# Side-chain swaps in a minibinder for a RidA family protein

The target is a RidA family protein from a Chloroflexota bacterium.

Target sequence: MPEQAVDFKAQALFAGLVYNEAGEPVEVAHIGGEAHYAIPDDGFLRHVEAHVVDDAVLVQLQEQVSAVQDELVQAMLSMLGKEDIFTKAALEASVRNLKENVRQSQQAQWQPWLRMLGFRVVVNVHGEVVEVIYPEQPEGDE

Starting minibinder: QEEAAEEMEEYFAALEEEMEEEEEEEEDGEGDFYRRRRRRRIRRRIRRIRRLLVIAIAFLAVQFANNPPDPPLGRELMDIVIAFIQ

Modelled complex:
């Protein structure tokens, strides 16, 4: 049974992972009990509600994941060494509902893992997500 | 940990070959221009899948540890994430 006490407005899902367009880190501040990203803007800090930024990131992630869902599920099955239909269905459901599942869980557990994997979010001074970065091995010219 | 990475590379190598065969049948024009264009498109898609795979596994591993599905997969996915980080 999911925990019903999670207040997603009090949490910044991507704390420590957000940067402005100049590459400066975006810190989290709590205002009125709600998390905000404090976005550096020419010596000032522009505060944007974290849940707004977080939702935009999750929408982009869900869209990208859905676009390649079959490939992701098959890759995961291969890495797990499994081919049964029950494991496949569980992975498919989880991939399909990624955004909602993230919103309903304890968000703090993702941040250290995402940071180590090289995940970053770039925002502009209005709190709009400009880019979601998933660094991999450098690509060479072909 | 190296075994998971090798499985991933083998899977993506096979996927690239499969996608090249499918698109060759659908749109293959003659000559190097069409072959290079198709290959570039396929590699771009595979890079997208690679970028998303590790992140998706991290999210699912934590979610499955907190709310295990049936069958239970959280520990196995967590082990994969840990292997990628180490």
């Amino acid at each position: 049974m999911p925990e019903q006490a999670v207040d997603f407005k009090a949490q910044a899902l991507f704390a420590g992972l957000v940067y402005n367009e100049a590459g400066e880190p975006v810190e989290v501040a709590h205002i009125g009990g709600e998390a905000h990203y404090a976005i550096p803007d020419d010596g000032f800090l522009r505060h944007v509600e974290a849940h707004v930024v977080d939702d935009a990131v999750l929408v982009q992630l869900q869209e990208q994941v859905s676009a390649v869902q079959d490939e992701l599920v098959q890759a995961m099955l291969s890495m797990l060494g499994k081919e049964d239909i029950f494991t496949k269905a569980a992975l498919e459901a989880s991939v399909r509902n990624l955004k909602e599942n993230v919103r309903q869980s304890q968000q703090a557990q993702w941040q250290p893992w995402l940071r180590m994997l090289g995940f970053r979010v770039v925002v502009n001074v209005h709190g709009e997500v400009v880019e979601v970065i998933y660094p991999e091995q450098p690509e060479g010219d072909e | 940990q190296e075994e998971a990475a090798e499985e991933m590379e083998e899977y993506f190598a096979a996927l690239e070959e499969e996608m090249e065969e499918e698109e060759e049948e659908e749109e293959d024009g003659e000559g190097d221009f069409y072959r290079r264009r198709r290959r570039r498109r396929i590699r771009r898609r595979i890079r997208r899948i690679r970028r998303l795979l590790v992140i998706a596994i991290a999210f699912l591993a934590v979610q499955f540890a907190n709310n295990p599905p049936d069958p239970p997969l959280g520990r196995e996915l967590m082990d994969i994430v840990i292997a990628f980080i180490q």

Every structure and binding outcome described here was computed, and none was measured.

## L52N

With L52N, the modelled interface deteriorated. Leu52, in the binder's second helix, had packed against the target's Gln64 and Tyr134, whereas the asparagine mutant could not be placed reliably. A shorter, polar side chain probably filled this largely hydrophobic site poorly.

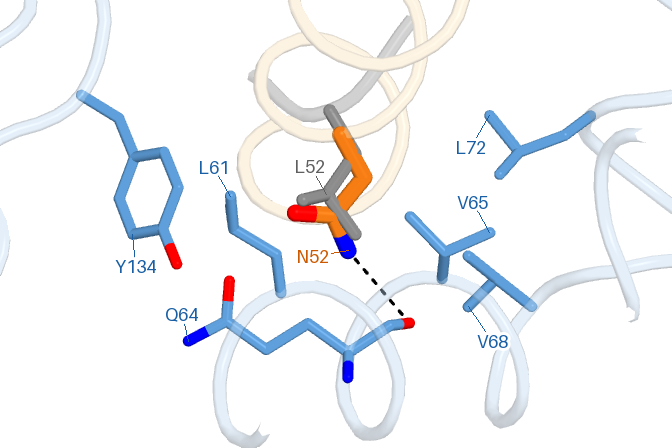
L52N near target Leu61, Gln64, Val65, Val68, Leu72 and Tyr134, with the old side chain gray, the new one orange and the target's residues blue. Dashes in these pictures mark polar contacts in a single prediction; the text goes by what most predictions agree on, which may be fewer bonds.

## R50K

R50K left the modelled interface essentially unchanged. The second helix's Arg50 had only grazed target Glu136, and lysine kept the positive charge without finding a lasting partner. There seemed to be little to lose here, and the parent sequence stayed as it was.

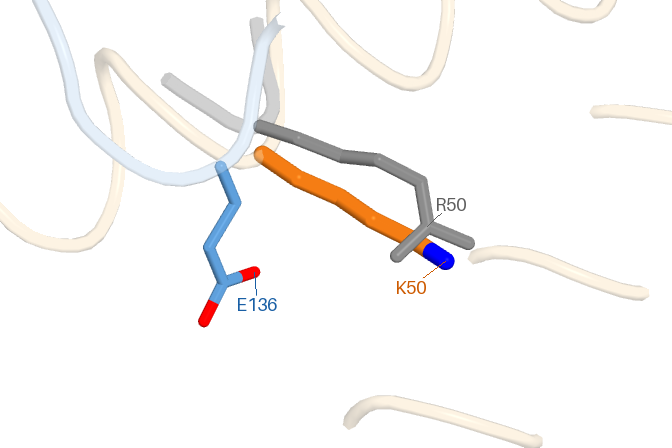
R50K beside target Glu136.

## A58K + I80L

The calculation disfavored A58K + I80L. On the binder's second helix, Ala58 had sat just within reach of target Trp110 and Leu117, while Ile80 on the third packed against target Met79 and Leu80. No dependable bound structure emerged. A long, charged lysine may have been awkward among hydrophobic neighbors, but neither swap was tested alone.

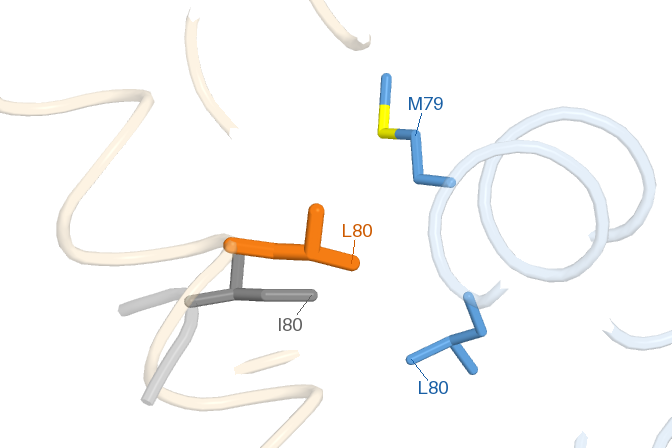
I80L against target Met79 and Leu80.

## Y11F + L60A

Y11F + L60A improved the modelled interface and became the parent sequence. In the binder's first helix, Tyr11 had hydrogen-bonded to the backbone of target Glu71. Phenylalanine gave up that bond, kept the packing on target Gln74 and Ala75, and reached Ser78.

In the second helix, Leu60 had rested on target Met76 and Ser94, while alanine only brushed Ser94. Elsewhere, binder Arg45, Ile55 and Phe64 picked up target Val68, Pro135 and Ala90, respectively. Less bulk may have let the helices settle differently, though the credit belongs to the pair.

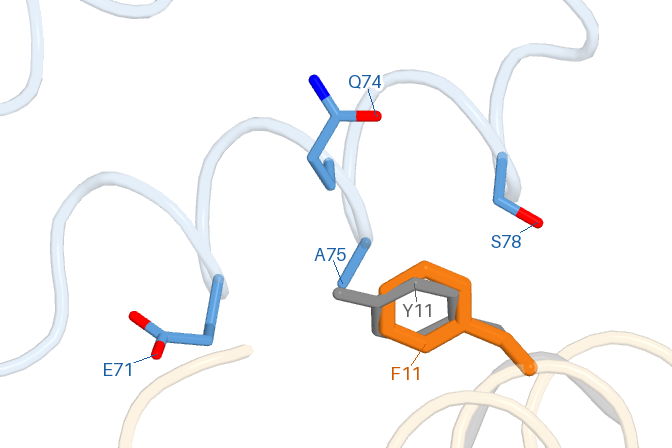
Y11F among target Glu71, Gln74, Ala75 and Ser78.

## R45S + F59W + L77D

The modelled interface deteriorated sharply with R45S + F59W + L77D. Binder Arg45 had formed a salt bridge with target Glu71, Phe59 had nestled among target Leu61, Leu98, Val102, Trp110 and Leu114, and binder Leu77 had packed on target Leu80. The mutant's placement was uncertain. Losing the salt bridge, crowding the pocket or putting a charge against leucine could each have contributed.

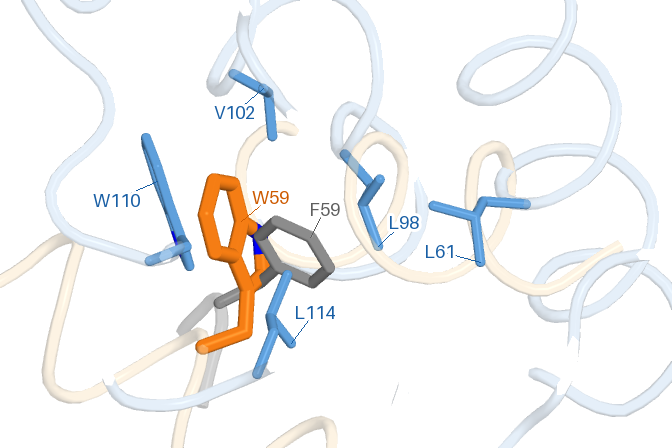
F59W, overlaid on the earlier design's pose, with target Leu61, Leu98, Val102, Trp110 and Leu114.

## I57M + A60L + I85W

I57M + A60L + I85W was disfavored by the calculation. In the binder's second helix, Met57 added target Met79 to the existing Met76 contact, and the restored Leu60 regained target Met76. Near the binder's end, Trp85 kept target Met116 and Leu117 but lost Trp113. Binder Leu52 also slipped off target Val65 and Leu72, suggesting that the added bulk disturbed packing farther away.

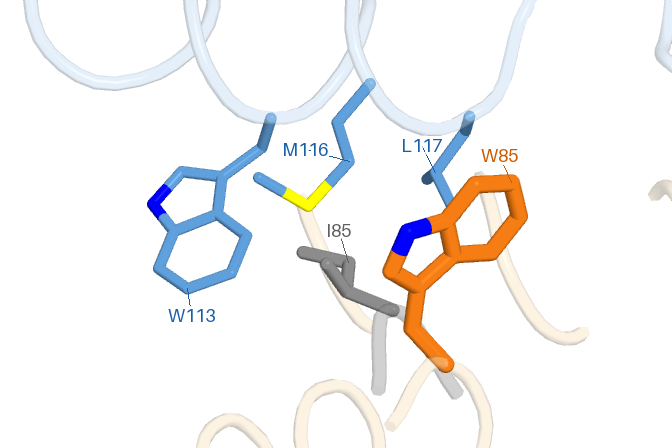
I85W near target Trp113, Met116 and Leu117.

## L52Y + L77I

L52Y + L77I brought a large deterioration in the modelled interface. Binder Tyr52 gained a hydrogen bond to target Gln64 but lost leucine's contact with Val65. Ile77, in the third helix, still packed on target Leu80. Together with L52N, this suggested that position 52 suits leucine's size and nonpolar character, although the second swap may have shared the blame.

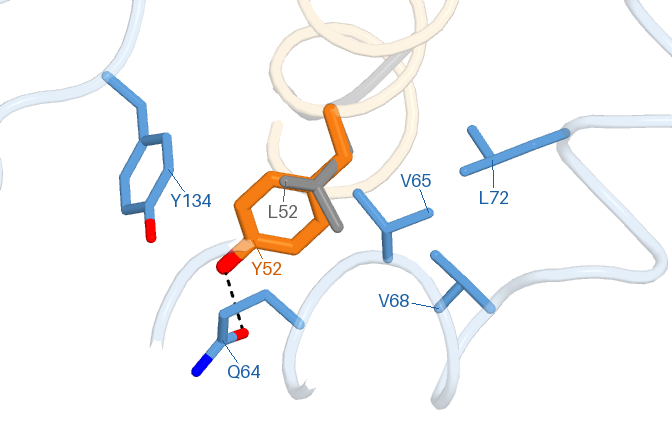
L52Y among target Gln64, Val65, Val68, Leu72 and Tyr134.

## R51V

The calculation disfavored R51V. Valine kept the second helix's contact with target Tyr134 and added Pro135. Elsewhere, binder Phe11 lost target Ser78, and binder Arg45 lost both its packing on target Val68 and a hydrogen bond to the backbone of Ala67. Valine's branching near the backbone is generally unfavorable in helices, which may have outweighed the extra contact.

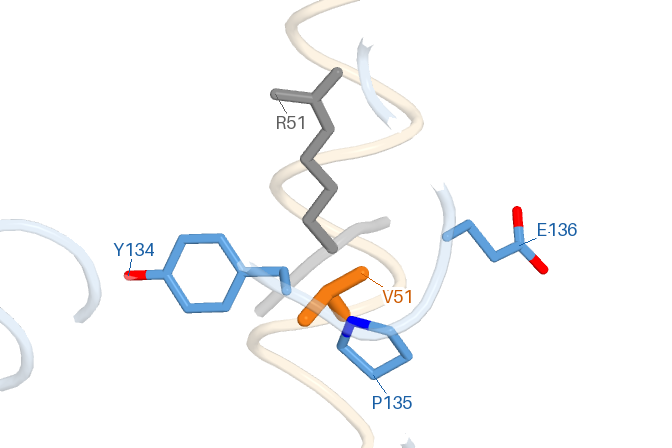
R51V beside target Tyr134, Pro135 and Glu136.

## L53V + V54L + Q63V

With L53V + V54L + Q63V, all in the binder's second helix, the modelled interface deteriorated markedly. Each position kept its target partners: Leu72 and Ala75 for 53, Leu117 for 54, and Asn101 for 63. A few contacts vanished elsewhere, including that of binder Ile82 with target Trp113, but these did not clearly explain so large a decline.

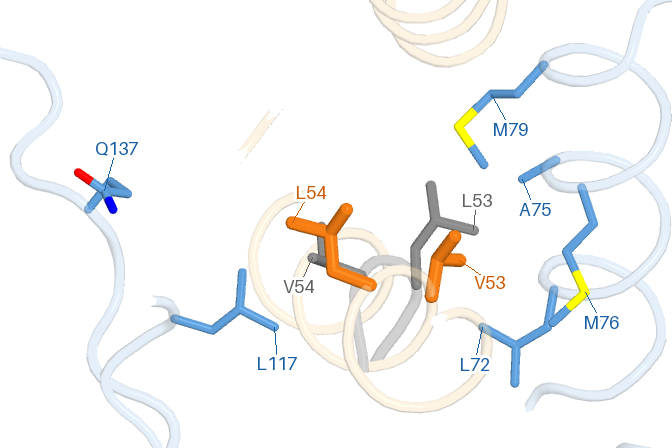
L53V and V54L with target Leu72, Ala75, Met76, Met79, Leu117 and Gln137.

## M8K + A58V + F59Y

M8K + A58V + F59Y was strongly disfavored by the calculation, and no trustworthy binding arrangement was found. Binder Met8 had packed on target Met79, Phe59 had filled its hydrophobic pocket, and Ala58 had lacked a consistent partner. The new charge at 8 and hydroxyl at 59 may both have been costly to bury, and a contribution from Val58 could not be excluded.

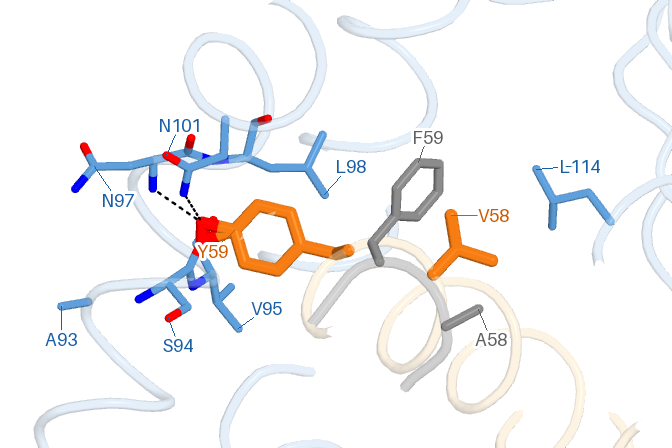
F59Y and A58V near target Ala93, Ser94, Val95, Asn97, Leu98, Asn101 and Leu114.

## R51Q

On its own, R51Q improved the modelled interface, giving a new parent sequence. Glutamine packed on target Tyr134 as arginine had. Binder Arg48 now reached that ring too, and binder Glu7 met target Ser78.

Binder Arg45 lost the same contacts as in R51V, so those losses alone could not explain the valine result. Both swaps also removed a positive charge. Glutamine may have differed by remaining long, polar and comfortable in a helix.

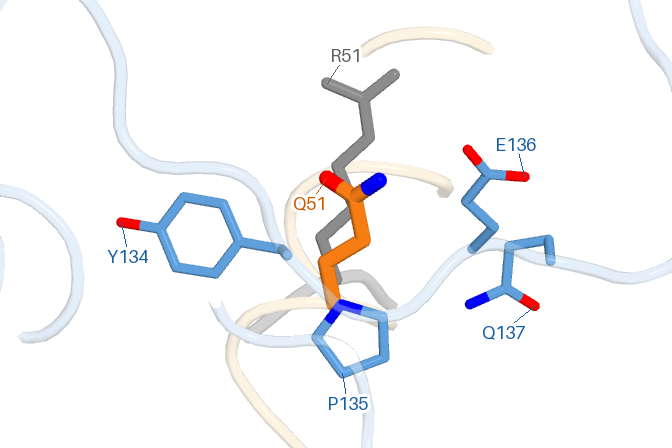
R51Q beside target Tyr134, Pro135, Glu136 and Gln137.

## R47G + L77N

The modelled interface deteriorated substantially under R47G + L77N. Binder Arg47 had lain against target Asp141, whereas glycine merely skimmed Gln137. Binder Asn77 scarcely reached target Leu80, and neighboring Glu76 lost its packing there too. Glycine probably loosened the second helix, while asparagine offered the target's leucine less hydrophobic surface.

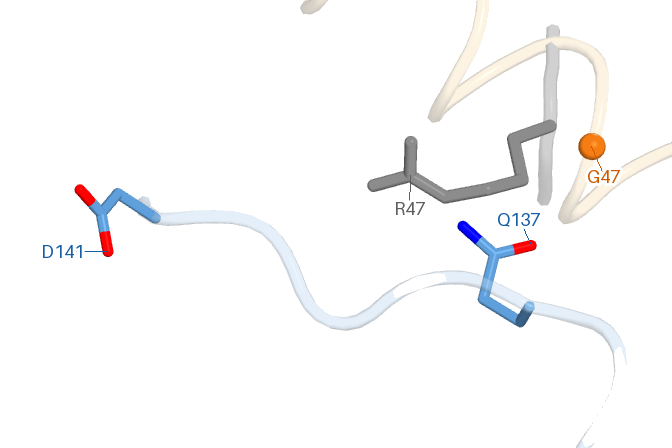
R47G near target Gln137 and Asp141.

## M8V + L15H + F64K

The calculation strongly disfavored M8V + L15H + F64K, leaving the binder's position in doubt. In the parent sequence, Met8 and Leu15 of the first helix had packed on target Met79 and Glu71, respectively, and Phe64 had covered target Ala90 and Ser94. Shortening one hydrophobic side chain and making the others polar plausibly weakened several patches at once.

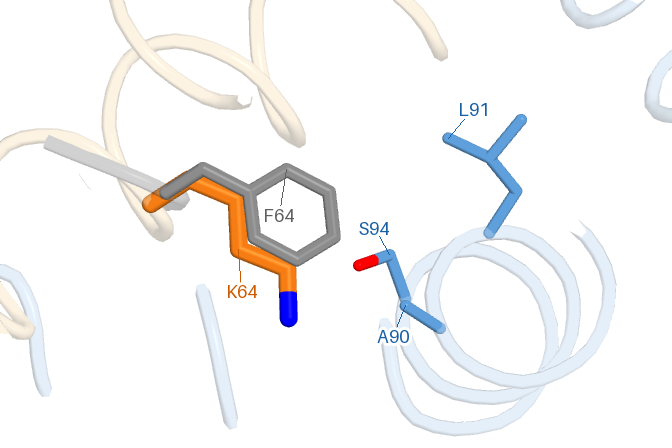
F64K by target Ala90, Leu91 and Ser94.

## A4Y + I49V

A4Y + I49V made no appreciable difference to the modelled interface and was not carried forward. Binder Tyr4 touched target Met79 as alanine had, and the smaller Val49 still packed on target Val68 and Glu71. With their partners preserved, both positions appeared to have some latitude in size, unless opposing effects cancelled.

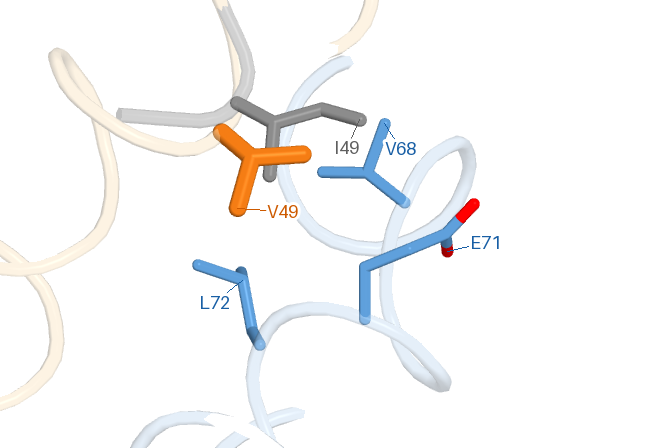
I49V against target Val68, Glu71 and Leu72.

## E7A + V62A + M78K

The calculation favored E7A + V62A + M78K, and this mutant became the parent sequence. Binder Ala7 only lightly touched target Ser78 and Met79, while Ala62 kept target Trp110 but let go of Gln109. In the third helix, Lys78 packed on target Trp113 as methionine had.

A close approach between like charges, binder Glu9 and target Glu139, also disappeared. That relief may have helped, as may alanine's helical preference or lysine's ability to lie along an aromatic ring. No swap was isolated.

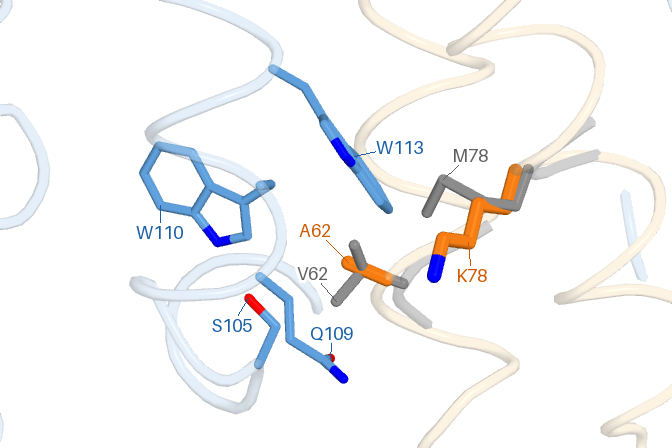
V62A and M78K with target Ser105, Gln109, Trp110 and Trp113.

## V54K + F59L + A62V

The modelled interface held roughly steady with V54K + F59L + A62V, so the parent sequence was retained. Binder Lys54 kept target Leu117 and Pro135, presumably through its hydrocarbon stem. Leu59 held target Leu98, Val102 and Trp110 but lost Leu114, while binder Val62 added target Gln109 and Trp113. The pocket apparently accepted a smaller nonpolar residue at 59, perhaps with compensation from position 62.

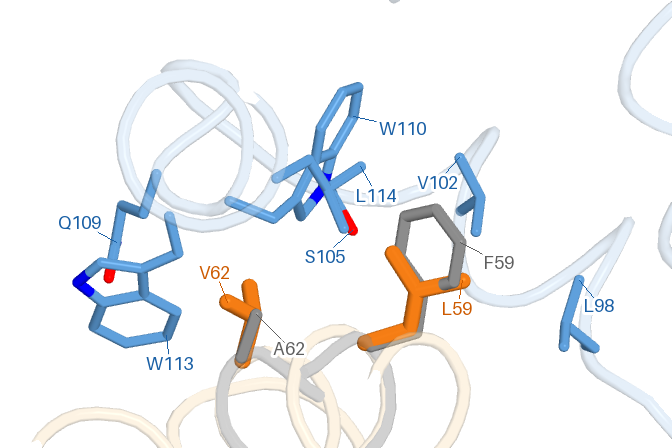
F59L and A62V among target Leu98, Val102, Ser105, Gln109, Trp110, Trp113 and Leu114.

## A58P + Q63E + I85L

A58P + Q63E + I85L was heavily disfavored by the calculation. Binder Pro58 packed on target Trp113, Glu63 kept glutamine's hydrogen bonds to target Ser94 and Asn101, and Leu85 retained target Trp113, Met116 and Leu117. These contacts did little to explain the drop. Proline may have strained the second helix, or glutamate's charge may have been costly to bury.

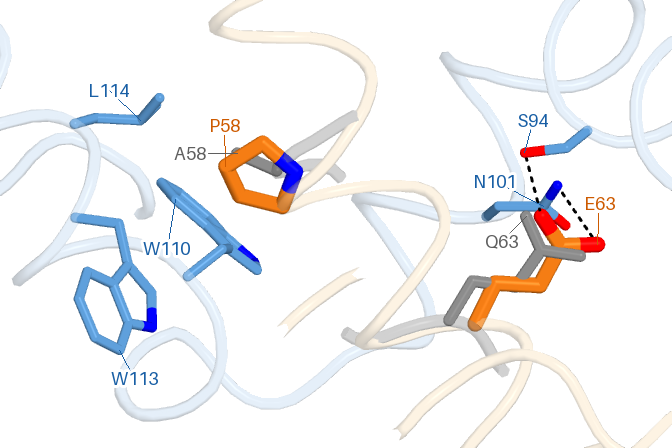
Q63E and A58P near target Ser94, Asn101, Trp110, Trp113 and Leu114.

## The final design

The best design overall carried E7A + Y11F + R51Q + L60A + V62A + M78K. Its modelled interface was confidently placed and greatly improved over the start.

Final sequence: QEEAAEAMEEFFAALEEEMEEEEEEEEDGEGDFYRRRRRRRIRRRIRRIRQLLVIAIAFAAAQFANNPPDPPLGRELKDIVIAFIQ

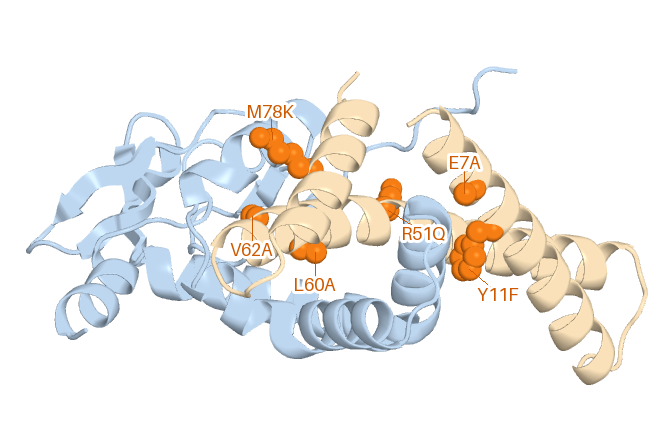
The final complex, with the target pale blue, the binder pale orange and side chains that differ from the start as orange spheres.

## What this target wants

The predictions favor a hydrophobic second helix at the center of the interface. Binder Leu52 fits against target Val65, Leu72 and Tyr134, and Phe59 sits among target Leu98, Val102, Trp110 and Leu114, where leucine was also tolerated in combination. Binder Leu53, Ile55, Ile57 and Phe64 extend this surface.

The outer helices add nonpolar packing: binder Met8 on target Met79, Phe11 on Ala75, Leu77 and Ile80 on Leu80, and Ile85 on Trp113, Met116 and Leu117. At the margins, the models pair binder Gln63 with target Ser94 and Asn101, Asn66 with Gln109, and Glu76 with Lys82.

The clearest preference, from single swaps, is for glutamine over arginine or valine at binder position 51, and leucine over asparagine at 52. Alanine at 7, 60 and 62, phenylalanine at 11 and lysine at 78 were favored only within combinations.

The calculations argue against polar or oversized side chains at 52 and 59, and against glycine or proline within the second helix. Every mutant that replaced Met8, Ala58, Gln63, Leu77 or Ile85 was also disfavored, though always with other swaps present, so those residues are sensible to keep without being proven essential.